# Mutating a minibinder against 3-hydroxyanthranilate 3,4-dioxygenase

The target is 3-hydroxyanthranilate 3,4-dioxygenase from Candida albicans: MVLGQPINIIKWIEENGDLLKPPVNNFCLHRGGFTIMIVGGPNERSDYHINQTPEYFYQFKGTMCLKVVDDGEFKDIFINEGDSFLLPPNVPHNPCRYENTIGIVVEQDRPAGVNDKVRWYCQKCQTVIHEVEFYLTDLGTQIKEAIVKFDADLDARTCKNCGTVNSSRRD

The starting binder: DEVDMDLDEYTVDEQQRMLALAKQVLRKRKRGEPTESPDNPYGKYSNSEPRSLIARLEDRLEYSGQ

Every structure and binding outcome here is a computed prediction, not a measurement.

## Lysine in place of Arg27

Would a mutant with lysine in place of Arg27 be a stronger or a weaker candidate for binding?

Stronger, by prediction, and the mutation is kept. From the binder's first helix, either side chain forms a salt bridge with target Asp18 and a hydrogen bond to the backbone of target Glu15. The gain may arise elsewhere: binder Lys23 now pairs with Asp18 too, and binder Val12 and Arg17 add hydrogen bonds to target Asp138 and Cys28, although binder Gln66 loses one to target Glu55.

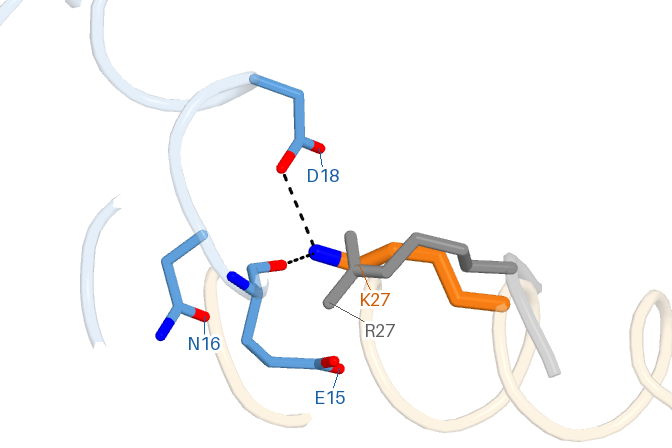
Lysine (orange) in place of Arg27 (gray), with target Glu15, Asn16 and Asp18 in blue. Here and below, any dashes link polar atoms that lie close in one sampled model; the text goes by what most predictions agree on, which may be fewer bonds.

## Glutamate in place of Gln16

Does glutamate in place of Gln16 weaken or strengthen binding?

It greatly weakens predicted binding, so glutamine stays. This first-helix residue lies against target Phe27 and hydrogen-bonds to target Asn26 and the Cys28 backbone. Glutamate has a similar shape with a negative charge, but this mutant cannot be placed reliably on the target, leaving the cause open.

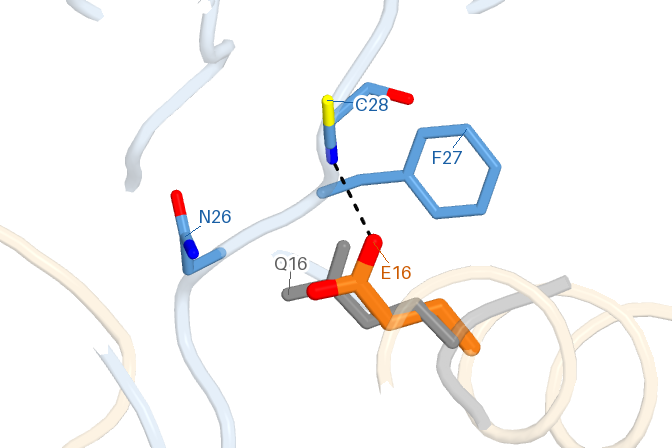
Glutamate in place of Gln16, with target Asn26, Phe27 and Cys28.

## Arginine, methionine and threonine in place of Tyr10, Ala20 and Ser64

Are arginine in place of Tyr10, methionine in place of Ala20 and threonine in place of Ser64 tolerated without loss of affinity?

Yes, predicted affinity even improves, and all three are kept. On the first helix, alanine hardly reached the target, whereas methionine's long, nonpolar side chain settles against target Trp12, Asn16, Leu19 and Phe27. In the binder's loops, Thr64 trades serine's hydrogen bond to target Asn26 for packing against target Gly140 and Lys144, and Arg10 just grazes target Asp138. Some first-helix contacts with target Asn26, Phe27 and Cys28 are lost. Better hydrophobic packing is a plausible cause, but no single mutation can take the credit.

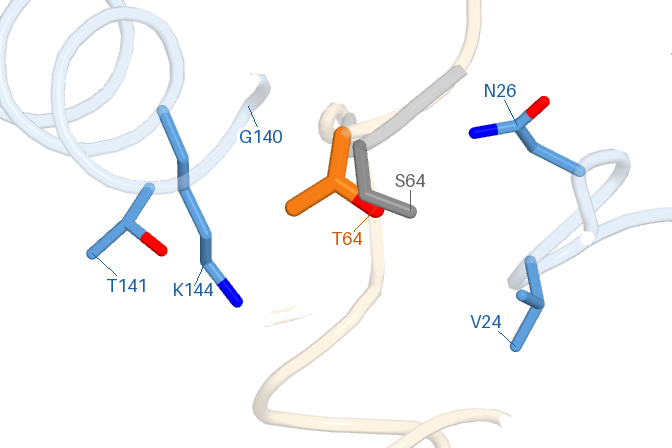
Threonine in place of Ser64, with target Asn26, Gly140 and Lys144.

## Aspartate in place of Glu62

What does aspartate in place of Glu62 do to binding strength?

Predicted strength decreases, so glutamate stays. The shorter loop residue still touches target Pro23 but loses its backbone hydrogen bond to target Lys144. First-helix contacts also rearrange, suggesting that the binder sits a little differently.

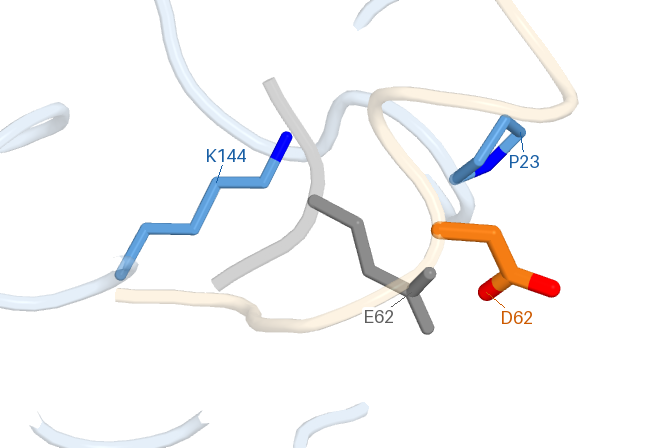
Aspartate in place of Glu62, with target Pro23 and Lys144.

## Methionine in place of Arg60

Would methionine in place of Arg60 make a stronger or a weaker candidate?

A weaker one, by prediction, and it is set aside. This second-helix position hydrogen-bonds to target Lys144 through its backbone with either side chain. The binder gains hydrogen bonds to target Asn26 and loses one to target Glu107, so the contacts offer no clear explanation.

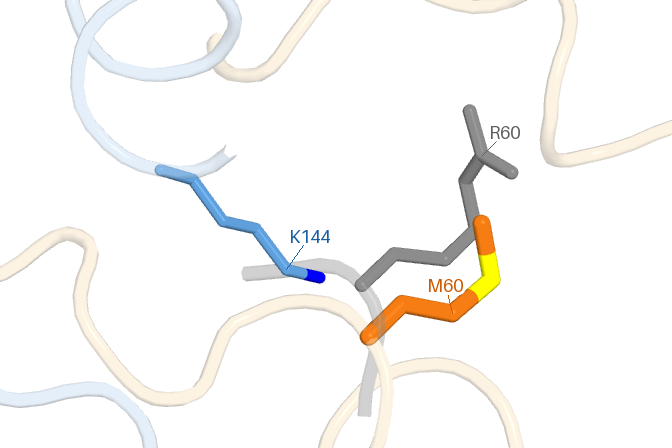
Methionine in place of Arg60, with target Lys144.

## Tryptophan in place of Leu61

Does tryptophan in place of Leu61 weaken or strengthen binding?

It sharply weakens modelled binding and is dropped. Leucine, on the second helix, rests against target Val24. The mutant has no dependable bound structure, perhaps because the broad indole ring cannot reproduce leucine's fit.

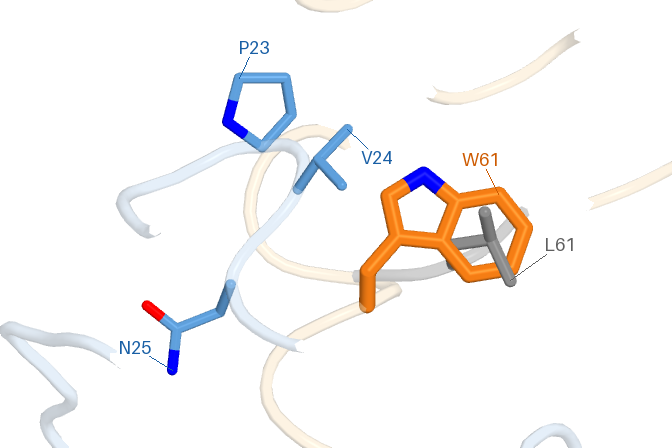
Tryptophan in place of Leu61, with target Pro23, Val24 and Asn25.

## Histidine in place of Gln24

Is histidine in place of Gln24 tolerated without loss of affinity?

Yes, predicted affinity is about unchanged, and the best design so far keeps glutamine. Gln24, on the first helix, only brushes target Glu15 and Asn16. Histidine hydrogen-bonds to Asn16, but binder Gln66 loses its bond to target Glu107, which may offset the gain.

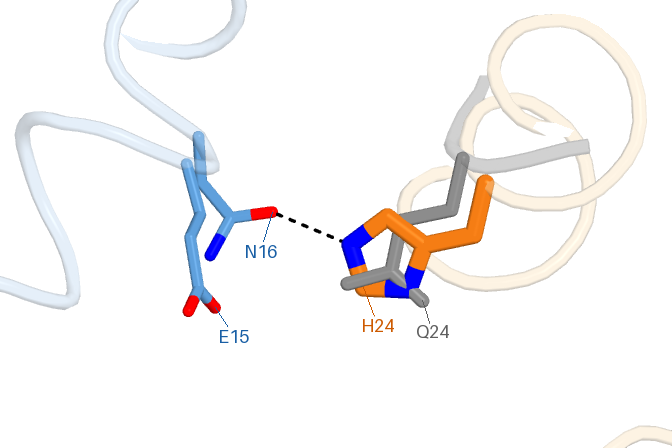
Histidine in place of Gln24, with target Glu15 and Asn16.

## Alanine, glutamine and phenylalanine in place of Lys23, Leu61 and Glu62

How do alanine in place of Lys23, glutamine in place of Leu61 and phenylalanine in place of Glu62 affect binding strength?

Predicted strength falls steeply, and none is kept. No trustworthy complex emerges. Alanine cannot supply lysine's salt bridge to target Asp18, glutamine puts a polar group where leucine met target Val24, and phenylalanine adds bulk where glutamate met target Pro23. Any of these could contribute.

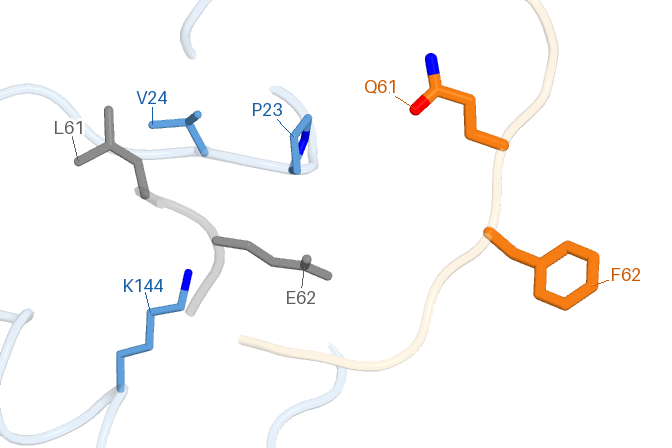
Glutamine in place of Leu61 and phenylalanine in place of Glu62, overlaid on the earlier pose with target Pro23, Val24 and Lys144.

## Glutamine in place of Thr11

Would glutamine in place of Thr11 give a stronger or a weaker candidate?

A much weaker one is predicted, so threonine stays. This loop residue nestles against target Asp138, and the mutant finds no convincing placement. A compact side chain may fit here better than a long, flexible one.

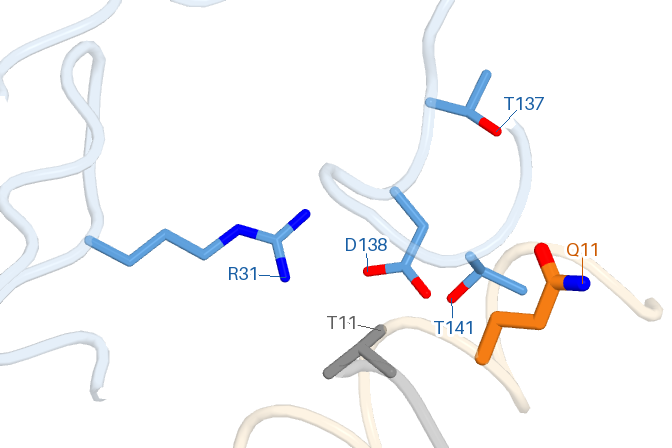
Glutamine in place of Thr11, overlaid on the earlier pose with target Arg31, Thr137, Asp138 and Thr141.

## Glycine in place of Tyr63

Does glycine in place of Tyr63 weaken or strengthen binding?

It strengthens predicted binding and is carried forward. The loop tyrosine lay against target Arg45, Lys144 and Ile147, with a backbone hydrogen bond to Arg45, while glycine scarcely meets the target. Lost contacts do not explain a gain, though glycine's flexibility might let the loop settle with less strain.

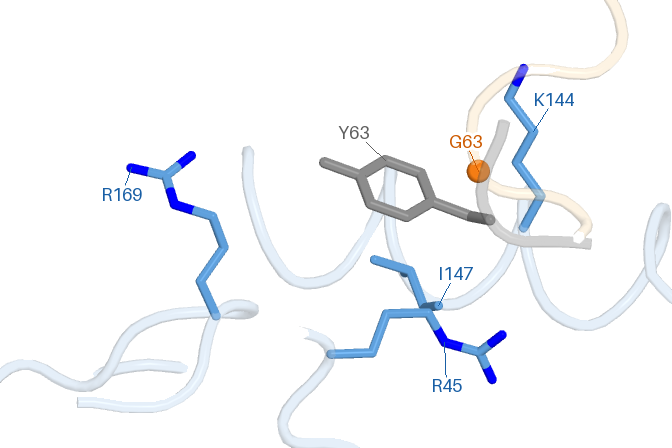
Glycine in place of Tyr63, with target Arg45, Lys144, Ile147 and Arg169.

## Isoleucine in place of Leu61

Is isoleucine in place of Leu61 tolerated without loss of affinity?

No, much of the predicted affinity is lost, and leucine stays. Isoleucine still touches target Val24, but binder Val12 loses its hold on target Asp138, and binder Gln16 its hydrogen bond to target Cys28. Branching closer to the backbone may shift the binder, which would make shape matter as well as hydrophobicity.

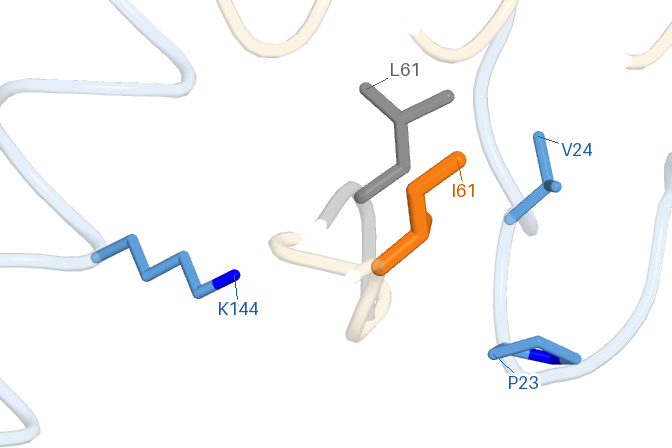
Isoleucine in place of Leu61, with target Pro23, Val24 and Lys144.

## Glutamate, asparagine and aspartate in place of Gln16, Ser52 and Glu62

What do glutamate in place of Gln16, asparagine in place of Ser52 and aspartate in place of Glu62 do to binding strength?

Computed strength is about the same, and the set is not adopted. Binder position 16 still engages target Asn26, Phe27 and Cys28, and position 62 still meets target Pro23 and Lys144. Position 52, on the second helix, makes no lasting target contact either way.

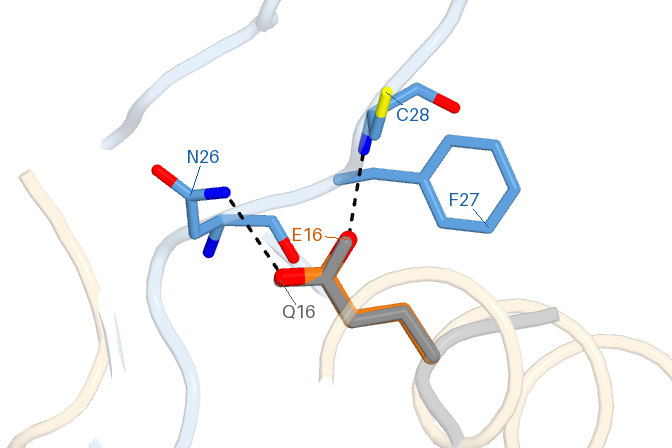
Glutamate in place of Gln16, with target Asn26, Phe27 and Cys28.

## Glutamate in place of Gln16, on its own

Does glutamate in place of Gln16 alone weaken or strengthen binding by the best design so far?

It strengthens predicted binding and is kept. Glutamate preserves the contacts with target Phe27 and Cys28, and hydrogen-bonds to target Asn26 where glutamine bonded to that residue's backbone. Binder Leu19 regains contact with target Val24, and binder Gln66 adds a backbone hydrogen bond to Asn26.

The same mutation was very damaging before binder positions 10, 20, 63 and 64 changed, so its effect appears to depend on its surroundings. In the preceding mutant, Asn52 and Asp62 as a pair seem to have cancelled the benefit.

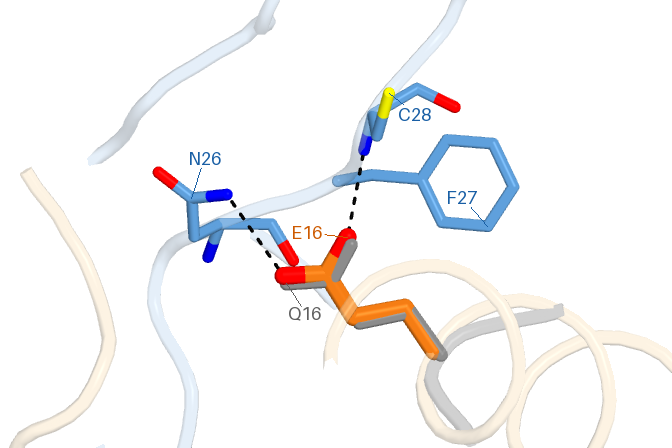
Glutamate in place of Gln16, beside target Asn26, Phe27 and Cys28.

## Tyrosine, asparagine and aspartate in place of Arg10, Ser52 and Glu62

Are tyrosine in place of Arg10, asparagine in place of Ser52 and aspartate in place of Glu62 tolerated without loss of affinity?

No, predicted affinity drops, and none is kept. Binder position 10 loses its faint touch on target Asp138, and neighbouring Thr11 also comes away from that residue. Asn52 makes no stable target contact, and Asp62 retains glutamate's. Loosening around Asp138 may be responsible, but the mutations' effects cannot be separated.

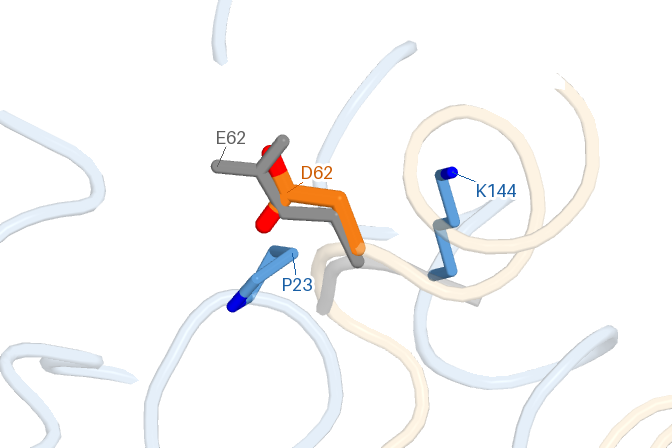
Aspartate in place of Glu62, with target Pro23 and Lys144.

## Methionine in place of Arg60, with Glu16 and Gly63 present

How does methionine in place of Arg60 affect binding strength now?

Predicted strength decreases again, so arginine stays. The backbone hydrogen bond to target Lys144 survives. Target Asp138 loses contact with binder Thr11, though it also escapes the nearby like charge of binder Asp13. Arginine may help indirectly, but the contacts do not show how.

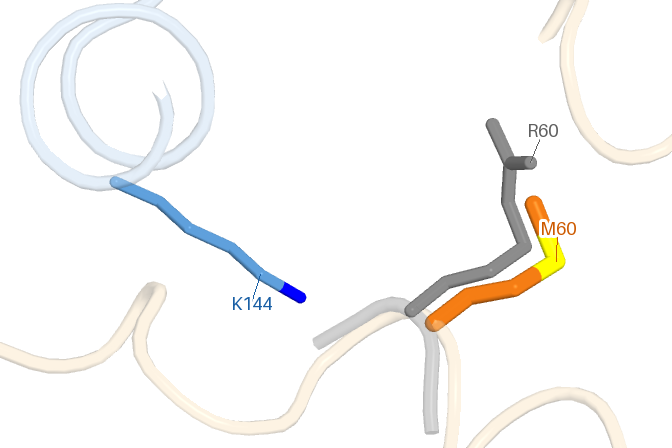
Methionine in place of Arg60, beside target Lys144.

## Alanine in place of Glu9

Would alanine in place of Glu9 make a stronger or a weaker candidate?

Neither; it is predicted to be about equivalent, and glutamate stays. This loop position has no persistent target contact with either side chain, which probably explains why removing the charge matters little.

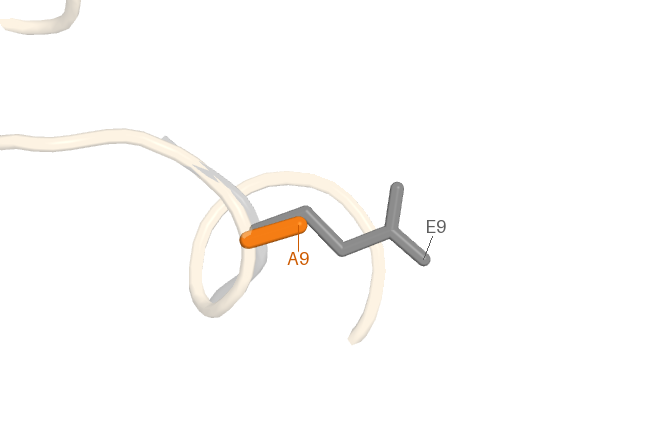
Alanine in place of Glu9, with no target residue near enough to draw.

## Methionine in place of Lys27

Does methionine in place of Lys27 weaken or strengthen binding?

It severely weakens predicted binding and is discarded. The mutant cannot be positioned with confidence. Methionine has much of lysine's reach but lacks the charged tip that bonded to target Asp18 and the Glu15 backbone. Arginine made those bonds too, so positive charge seems important here.

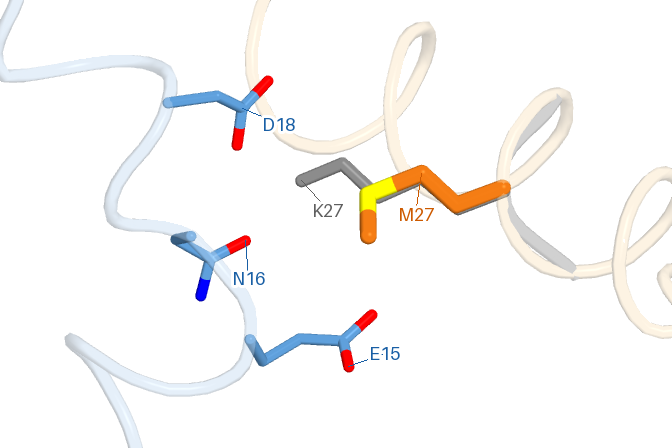
Methionine in place of Lys27, overlaid on the earlier pose with target Glu15, Asn16 and Asp18.

## Tyrosine in place of Arg31

Is tyrosine in place of the binder's Arg31 tolerated without loss of affinity?

No, the predicted loss is large, and arginine stays. This first-helix residue forms a salt bridge with target Glu15, which a neutral ring cannot replace. That may be why the mutant has no reliable bound arrangement.

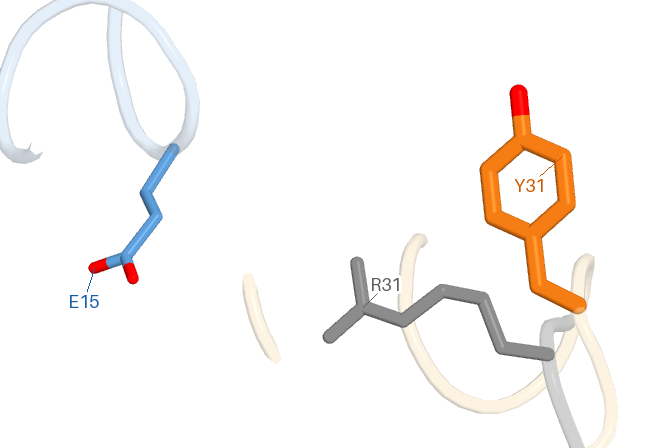
Tyrosine in place of binder Arg31, with target Glu15.

## The resulting design

The best design overall: DEVDMDLDERTVDEQERMLMLAKQVLKKRKRGEPTESPDNPYGKYSNSEPRSLIARLEDRLEGTGQ

It carries Arg10, Glu16, Met20, Lys27, Gly63 and Thr64. Its interface is modelled with confidence, and it is predicted to bind far better than the starting binder.

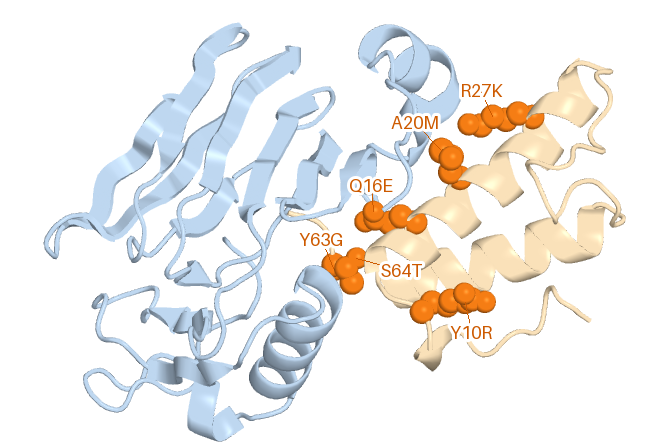
The final complex, with the target pale blue, the binder pale orange and side chains that differ from the start as orange spheres.

## What does this target want from a binder?

Along the binder's first helix, the predictions favor positive side chains at 23, 27 and 31, facing target Glu15 and Asp18. Single mutations support this at 27 and 31. They also favor glutamate at 16 against target Asn26, Phe27 and Cys28, though only in the later sequence. Methionine at 20 covers target Trp12, Leu19 and Phe27, but was never tested alone.

Elsewhere, they favor compact threonine at 11 beside target Asp138, leucine at 61 against target Val24, arginine at 60, glutamate at 62 by target Pro23, and glycine over tyrosine at 63.

They argue against neutral replacements at 27 or 31, a longer side chain at 11, methionine at 60, aspartate at 62, and reshaping Leu61, even to isoleucine.